Scientist: An aspartate sits in a target loop, right beside a tryptophan. The target is a group-specific protein from Bacillus, and the binder is an 88-residue minibinder.

The target sequence is: MNFILHGSKHTVLASVFDSFQGREKEFNWLITDMEIVAQQEEKLIRDYPKMSHPIVWIAGEDLSNLVKKYNPQFIWGVLSAFDKSINIDINNLLVEPYANGNEGLWVPSPNIQHPQAKIEIVCWDSSLMLLLSNDINIDDKFRNYFKEARDLNAYNSEF

The starting design is: MKTQKEFLEELLDALIELLEKLLEGEISGEEYRKKYRKLRKKDMKYIEKHRDDEDFEEGLALPPMPRGGSNMSKEEIRELIEKLRKKR

Modelled complex:
Amino acid sequence: MNFILHGSKHTVLASVFDSFQGREKEFNWLITDMEIVAQQEEKLIRDYPKMSHPIVWIAGEDLSNLVKKYNPQFIWGVLSAFDKSINIDINNLLVEPYANGNEGLWVPSPNIQHPQAKIEIVCWDSSLMLLLSNDINIDDKFRNYFKEARDLNAYNSEF
Amino acid sequence: MKTQKEFLEELLDALIELLEKLLEGEISGEEYRKKYRKLRKKDMKYIEKHRDDEDFEEGLALPPMPRGGSNMSKEEIRELIEKLRKKR
């Protein structure tokens, strides 16, 4: 199920991961098209050196912890979740997910960009986030936590 | 000391000027995207610093990039400029 959630506070992702109730830790994450701001950015990079690179492959446990500890604001970013059994080679990506300029996010039924990903989180210009998900448990948790979240397919069909 | 509204108005003015230069061909799309990114970072740094202030208003921020992102047509640029002038 696909969702849109407005507000700059929702591209910080701390509350989004709270809504997942720890399920983000069950995946490995590919982060692409990333641009962040954090008050303790130097310490964030010291603790998580991978975050200094333009493409990041990171365990869900580490991602969950860095979001909670450093509360980074994602101006842009596409975070794609993969089962732990899947190993992504960031030097040979078949698909590089992106947000800025991607008209495919705004069609009536957008798809998760990476064919092996189960979940895609899009942070759009620090103003809203999209959740594209093939995990019904995540869908139920997210919808129950964020009553203001809208169905993205319906939202896109209105324009 | 600038109010949140005064800060936003400065950002809107800077963004409108940047869009006008893009529309008239005075800067490239790449130059636009680089300078826009700096404005967005300024907006976000302000919001991160002040979001817990008693008088902070969530809606007083730069509006989101249109769905086409940084690859706007001239007509989309004109429409965005008009929208920003109304918000100012």

How does the binder meet that aspartate?

Colleague: Every structure and outcome here is computed, with nothing measured in a lab. The aspartate, D125, meets Y36 and R40 from the binder's second helix and M65 from a binder loop. That helix also lies against target strand residues E35, V37, Q73 and I75, while the loop reaches target N100, W106 and S127.

Scientist: Taking that as the working design, is S70R favourable or unfavourable for binding?

Colleague: Unfavourable, by prediction. Binder loop residue S70 hydrogen-bonds to target N100 through both backbone and side chain. Arginine may be too long for that spot, but the variant has no reliable placement to confirm it.

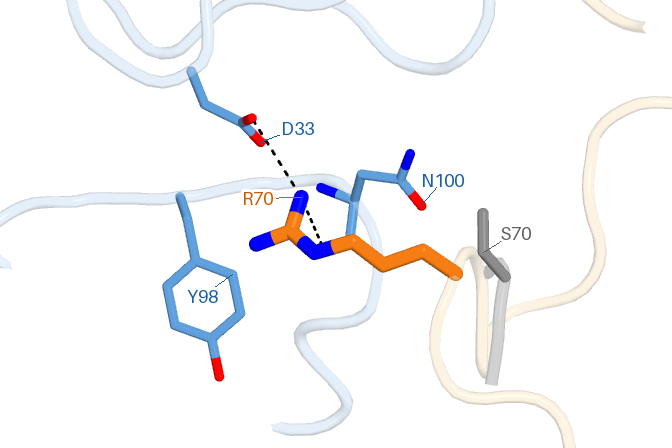
S70R near target D33, Y98 and N100, with the old side chain gray, the new one orange and target residues blue. These views use one predicted model apiece and draw its polar contacts as dashes; the text goes by what most predictions agree on, which may be fewer bonds.

Scientist: What's R37M+M65F likely to do to binding?

Colleague: Likely diminish it greatly. Methionine cannot keep helix residue R37's salt bridge to target E35, and a rigid phenylalanine may fit poorly where M65 rests against target W76 and D125. The new complex is uncertain, and either change could be responsible.

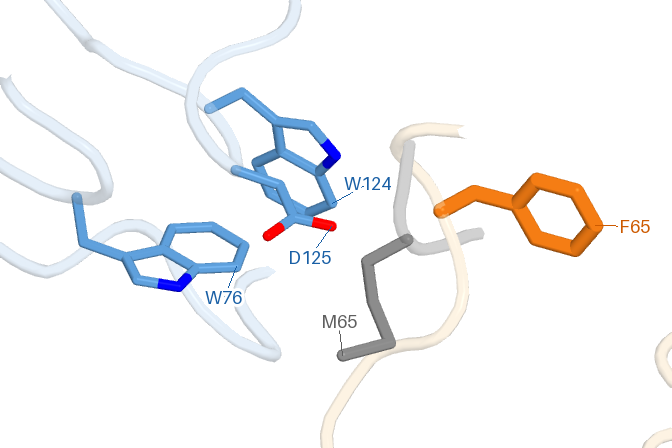
M65F, overlaid on the earlier pose, with target W76, W124 and D125.

Scientist: I need a binder at least as good as the working design. Does R37H+P64R clear that bar?

Colleague: No, it is predicted to fall far short. Histidine is shorter than R37 and mostly uncharged, while P64R replaces a rigid loop residue lying against target S127. With no dependable structure, I can't separate their effects.

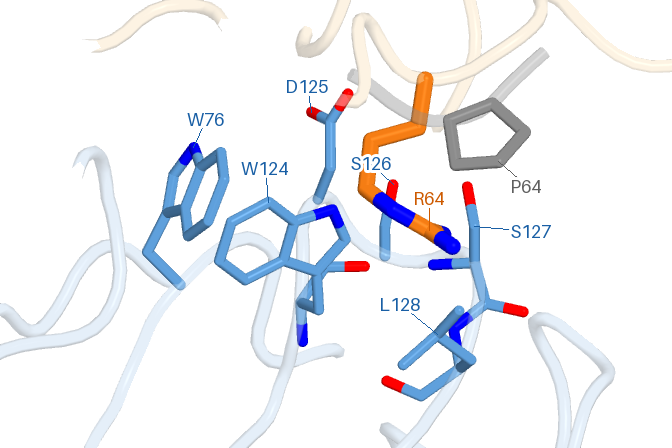
P64R, overlaid on the earlier pose, near target D125, S126 and S127.

Scientist: With P64S+R67F, is binding tightened or loosened?

Colleague: Much loosened, the prediction says, and the binder's position is unclear. In the working design, P64 touches target S127 and R67 lies against target W106. Serine may relax the loop too much, or phenylalanine may sit badly beside that tryptophan.

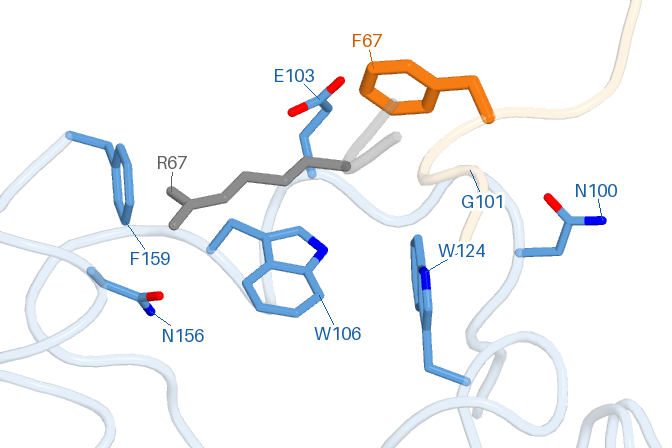
R67F, overlaid on the earlier pose, near target E103, W106 and W124.

Scientist: Does R40H+I47H raise, lower or preserve binding?

Colleague: It lowers predicted binding sharply. On the helix, R40 forms a salt bridge with target D125 and leans on target I75, whereas I47 only grazes target S8. Losing the bridge seems the likelier cause, though the variant's contacts are unresolved.

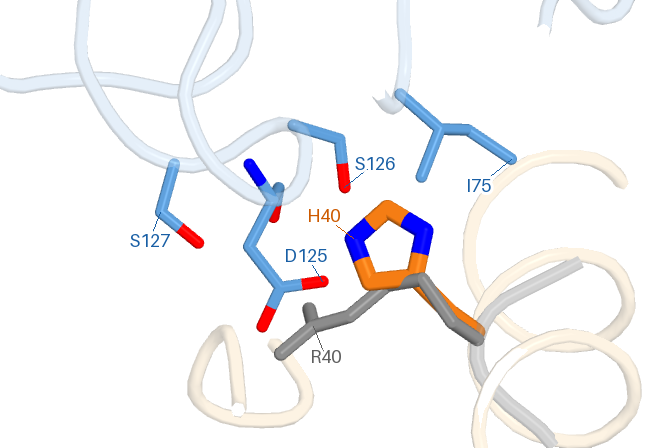
R40H, overlaid on the earlier pose, with target I75, D125 and S126.

Scientist: Is the R51T variant a stronger binder than the working design?

Colleague: No, it is predicted to be weaker, with no settled placement. Helix residue R51 only skims target S8, K9, V12 and Q73, so its contacts don't explain the loss.

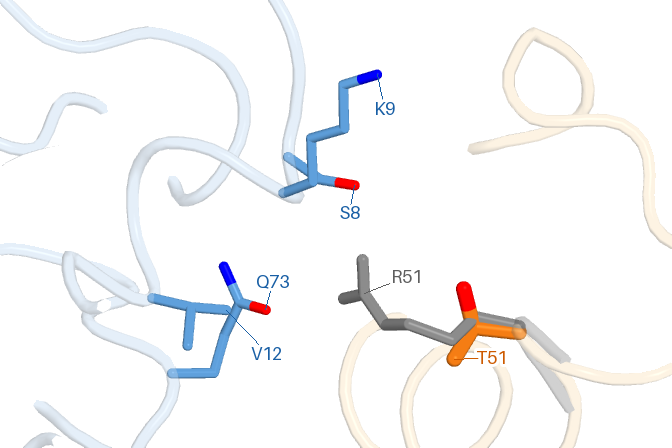
R51T, overlaid on the earlier pose, with target S8, K9, V12 and Q73.

Scientist: Would you call P63K favourable or unfavourable?

Colleague: Strongly unfavourable, as computed. P63 hardly reaches target D125 and S127, yet with lysine the binder finds no clear position. Perhaps proline's ring holds the loop in shape for its neighbours.

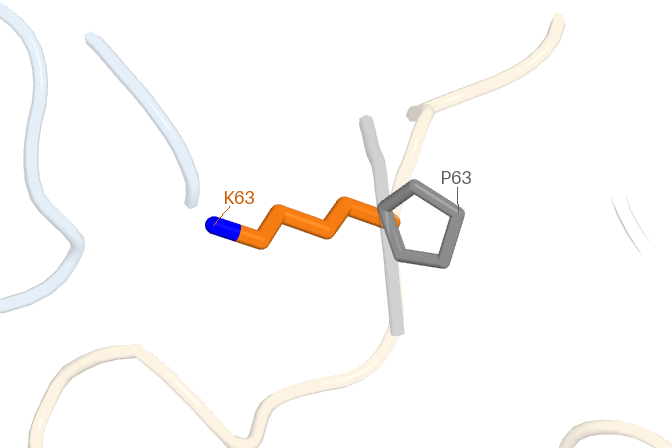
P63K, overlaid on the earlier pose, with no target residue near enough to draw.

Scientist: What is L62Q+G68H likely to do?

Colleague: Likely weaken binding a great deal. In the loop, L62 brushes target S127, and G68 brushes target G101 and E103. Such faint contacts explain little, and the variant's arrangement is uncertain. Losing leucine's hydrophobic bulk or glycine's backbone freedom might reshape the loop.

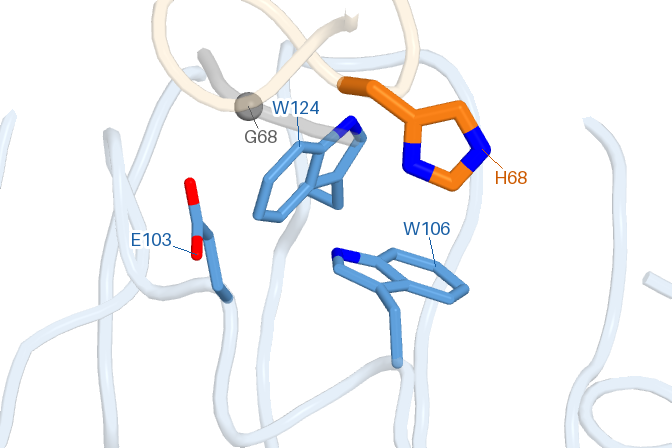
G68H with target E103, W106 and W124.

Scientist: Does K45R+E48Y at least match the working design?

Colleague: Yes, and it is predicted to surpass it. On the helix, position 45 trades contact with target V37 for a salt bridge to target E41. E48 scarcely reaches the target, but Y48 lies against its V37, A38, Q39 and Q73, with a backbone hydrogen bond to Q39. Covering that patch plausibly helps, though neither change is isolated.

Elsewhere, binder R37 shifts its packing from target E35 to W76 and bridges to target D33. Target N100 gains contact with binder R33 and loses a hydrogen bond from binder S70. This becomes the working design.

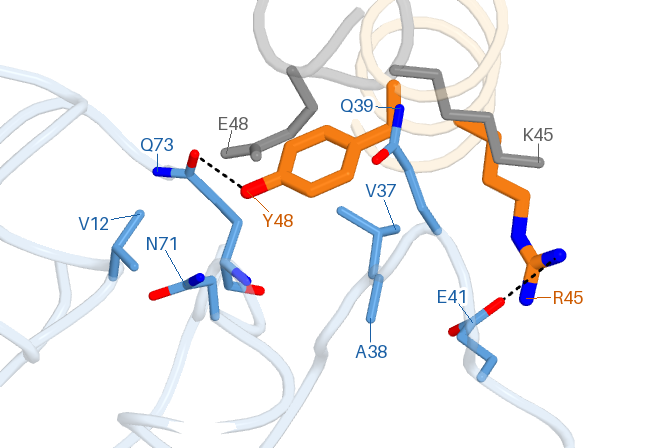
K45R+E48Y with target V37, A38, Q39, E41 and Q73.

Scientist: Does R40N+P64A tighten or loosen binding?

Colleague: It loosens modelled binding greatly, leaving no trustworthy complex. Asparagine lacks the reach and charge R40 offers target D125, and alanine removes the proline ring beside target S127. Either loss could matter.

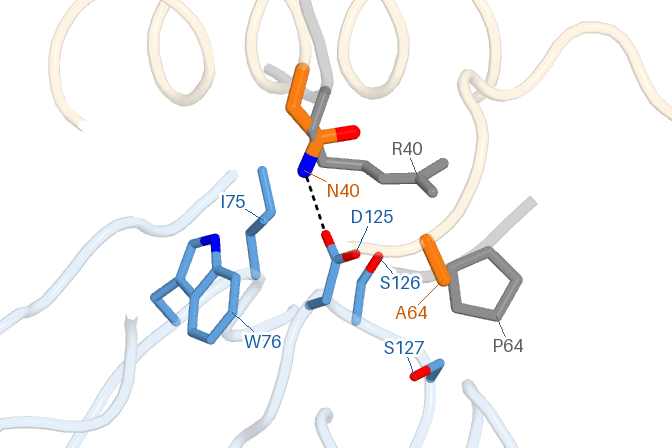
R40N+P64A with target I75, D125 and S127.

Scientist: Tell me whether R37Q+R67F raises, lowers or preserves binding.

Colleague: It is expected to lower it steeply. Glutamine cannot keep R37's salt bridge to target D33. R67 lies along target W106, Y155 and F159 and hydrogen-bonds to Y155, which phenylalanine's side chain cannot do. Both explanations are tentative, since the variant can't be placed reliably.

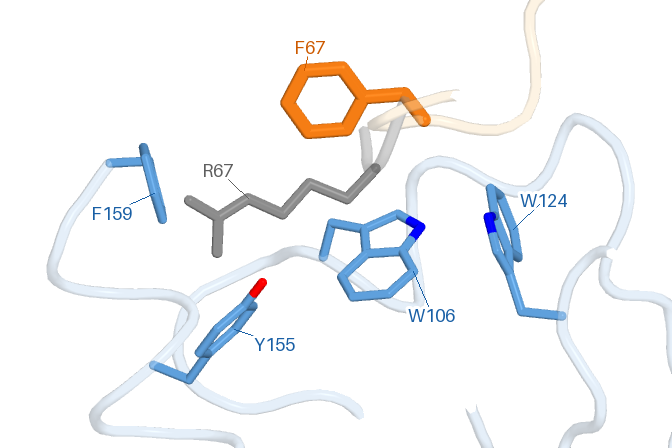
R67F, overlaid on the earlier pose, with target W106, Y155 and F159.

Scientist: Is R33K+M65R a stronger binder than the working design?

Colleague: No, weaker in the prediction. K33 loses helix residue R33's contact with target N100. R65 keeps the backbone bonds to target W124 and D125 and adds a hydrogen bond to N100, but stops packing against W124. Binder R67 also gains a bond to target N156. The new bonds apparently don't repay the lost packing.

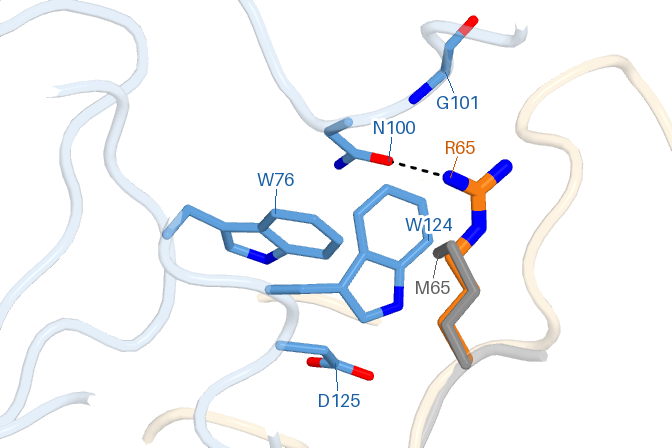
M65R with target W76, N100, W124 and D125.

Scientist: Is R40M alone favourable or unfavourable?

Colleague: Very unfavourable, by prediction, with no convincing complex. Methionine is long enough that it might still touch target I75, but it has no charge for target D125. This single change suggests the salt bridge matters.

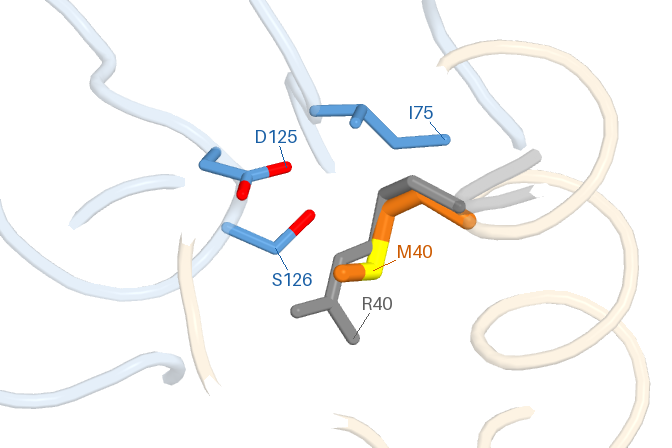
R40M with target I75, D125 and S126.

Scientist: What should I expect from R40L+R51A?

Colleague: Expect much weaker binding. The binder's position is again doubtful. R51 has no stable target contact in the working design, so I suspect leucine's inability to pair with target D125, consistent with R40M.

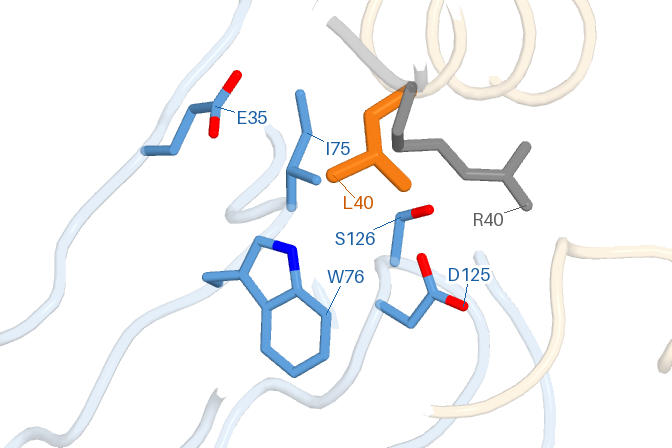
R40L with target E35, I75, W76 and D125.

Scientist: I need to equal the working design or better. Does Y48V manage that?

Colleague: Yes, it is predicted to do better, and it is carried forward. Valine keeps the packing against target V37, A38, Q39 and Q73 and the backbone bond to Q39, so the aromatic ring seems unnecessary. Binder R51 gains a hydrogen bond to target Q73, perhaps because valine leaves room, while binder R33 loses touch with target N100.

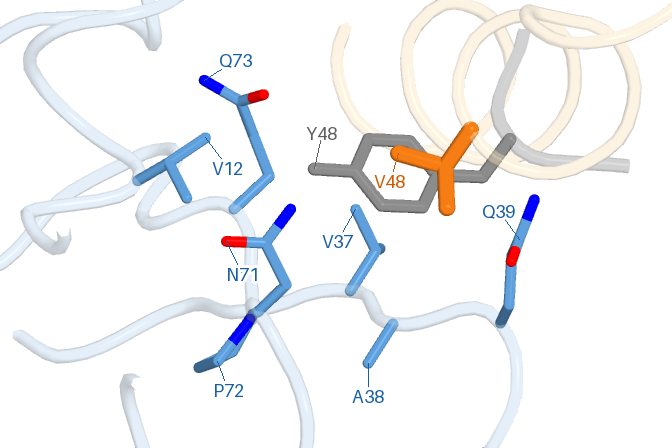
Y48V with target V37, A38, Q39 and Q73.

Scientist: With V48Q+R67L, is binding tighter or looser?

Colleague: Looser, as modelled. Q48 adds a hydrogen bond to target Q39's backbone but loses contact with target Q73, and binder R51's bond to Q73 goes too. L67 still meets the target's aromatic rings but drops the bond to its N156 backbone. Binder M65 also loses its backbone bond to target W124 and its packing against D125. The cost could come from either change.

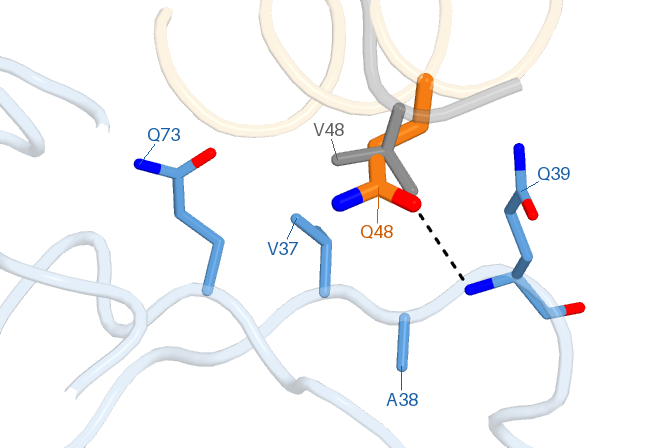
V48Q with target V37, A38, Q39 and Q73.

Scientist: Does R37H+P66Y raise, lower or preserve binding?

Colleague: It roughly preserves predicted binding, so the working design stays. H37 replaces salt bridges to target D33 and E35 with packing and a hydrogen bond to E35. Loop position 66 only grazes target W124 either way. New bonds from binder R40 and R51 to the backbones of target D125 and N71, respectively, may compensate.

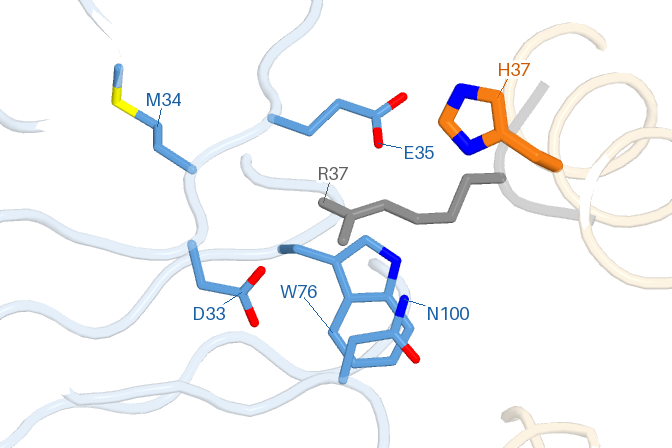
R37H with target D33, E35 and W76.

Scientist: Is A61G+R67P a stronger binder than the working design?

Colleague: Yes, stronger by prediction, and both changes are kept. Loop position 61 has no lasting target contact before or after. P67 rests against target W106 and Y155, giving up F159 and the bond to N156. Meanwhile, binder R33 settles against target N100 and G101, and binder R37 bonds to target D33's backbone. Proline may set the loop's shape, or glycine may let it turn; neither earns the credit alone.

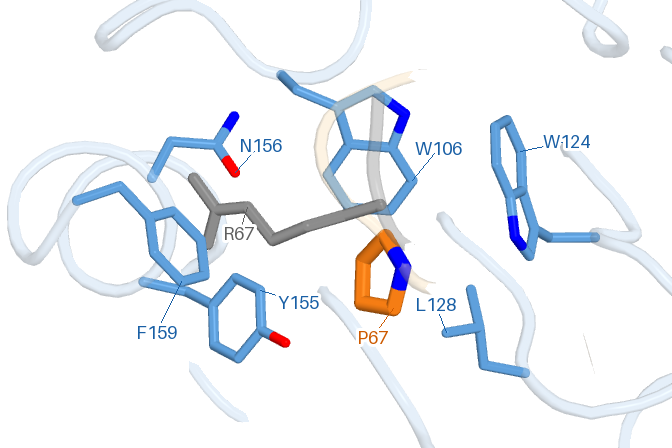
R67P with target W106, Y155, N156 and F159.

Scientist: Which design is best overall?

Colleague: The one carrying K45R+E48V+A61G+R67P, predicted to bind far better than the start.

Its sequence is: MKTQKEFLEELLDALIELLEKLLEGEISGEEYRKKYRKLRKKDMRYIVKHRDDEDFEEGLGLPPMPPGGSNMSKEEIRELIEKLRKKR

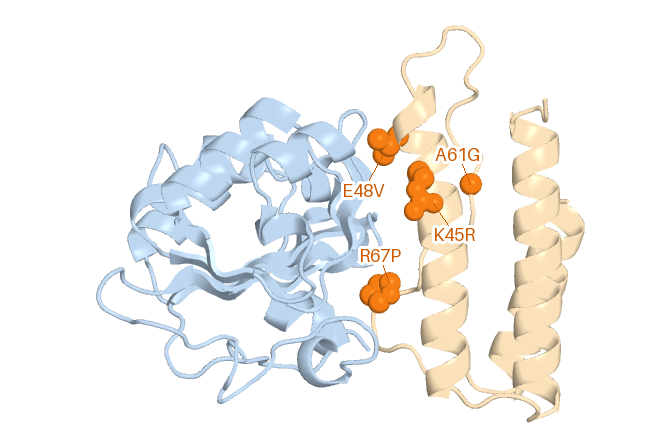
The whole final complex, with the target pale blue, the binder pale orange and side chains that differ from the start as orange spheres.

Scientist: So what does this target want from a binder?

Colleague: The predictions favor surrounding target D125 with arginine at binder position 40 for charge, tyrosine at 36 for a hydrogen bond, and methionine at 65 for backbone bonds and packing against target W76 and W124. Along the helix, they favor R37 and K41 facing the target's acidic D33 and E35 patch, although histidine at 37 is tolerated alongside P66Y. Binder M44, R45 and a compact hydrophobic V48 cover the surface around target V37, Q39 and Q73.

In the binder loop, they favor keeping prolines at 63 and 64, and placing proline at 67 against target W106 and Y155, together with glycine at 61. They argue against removing arginine at 40 and, in the starting design, against S70R, R51T and P63K. Replacing P64 or M65, or putting phenylalanine at 67, also looks worth avoiding, though that evidence comes only from paired changes.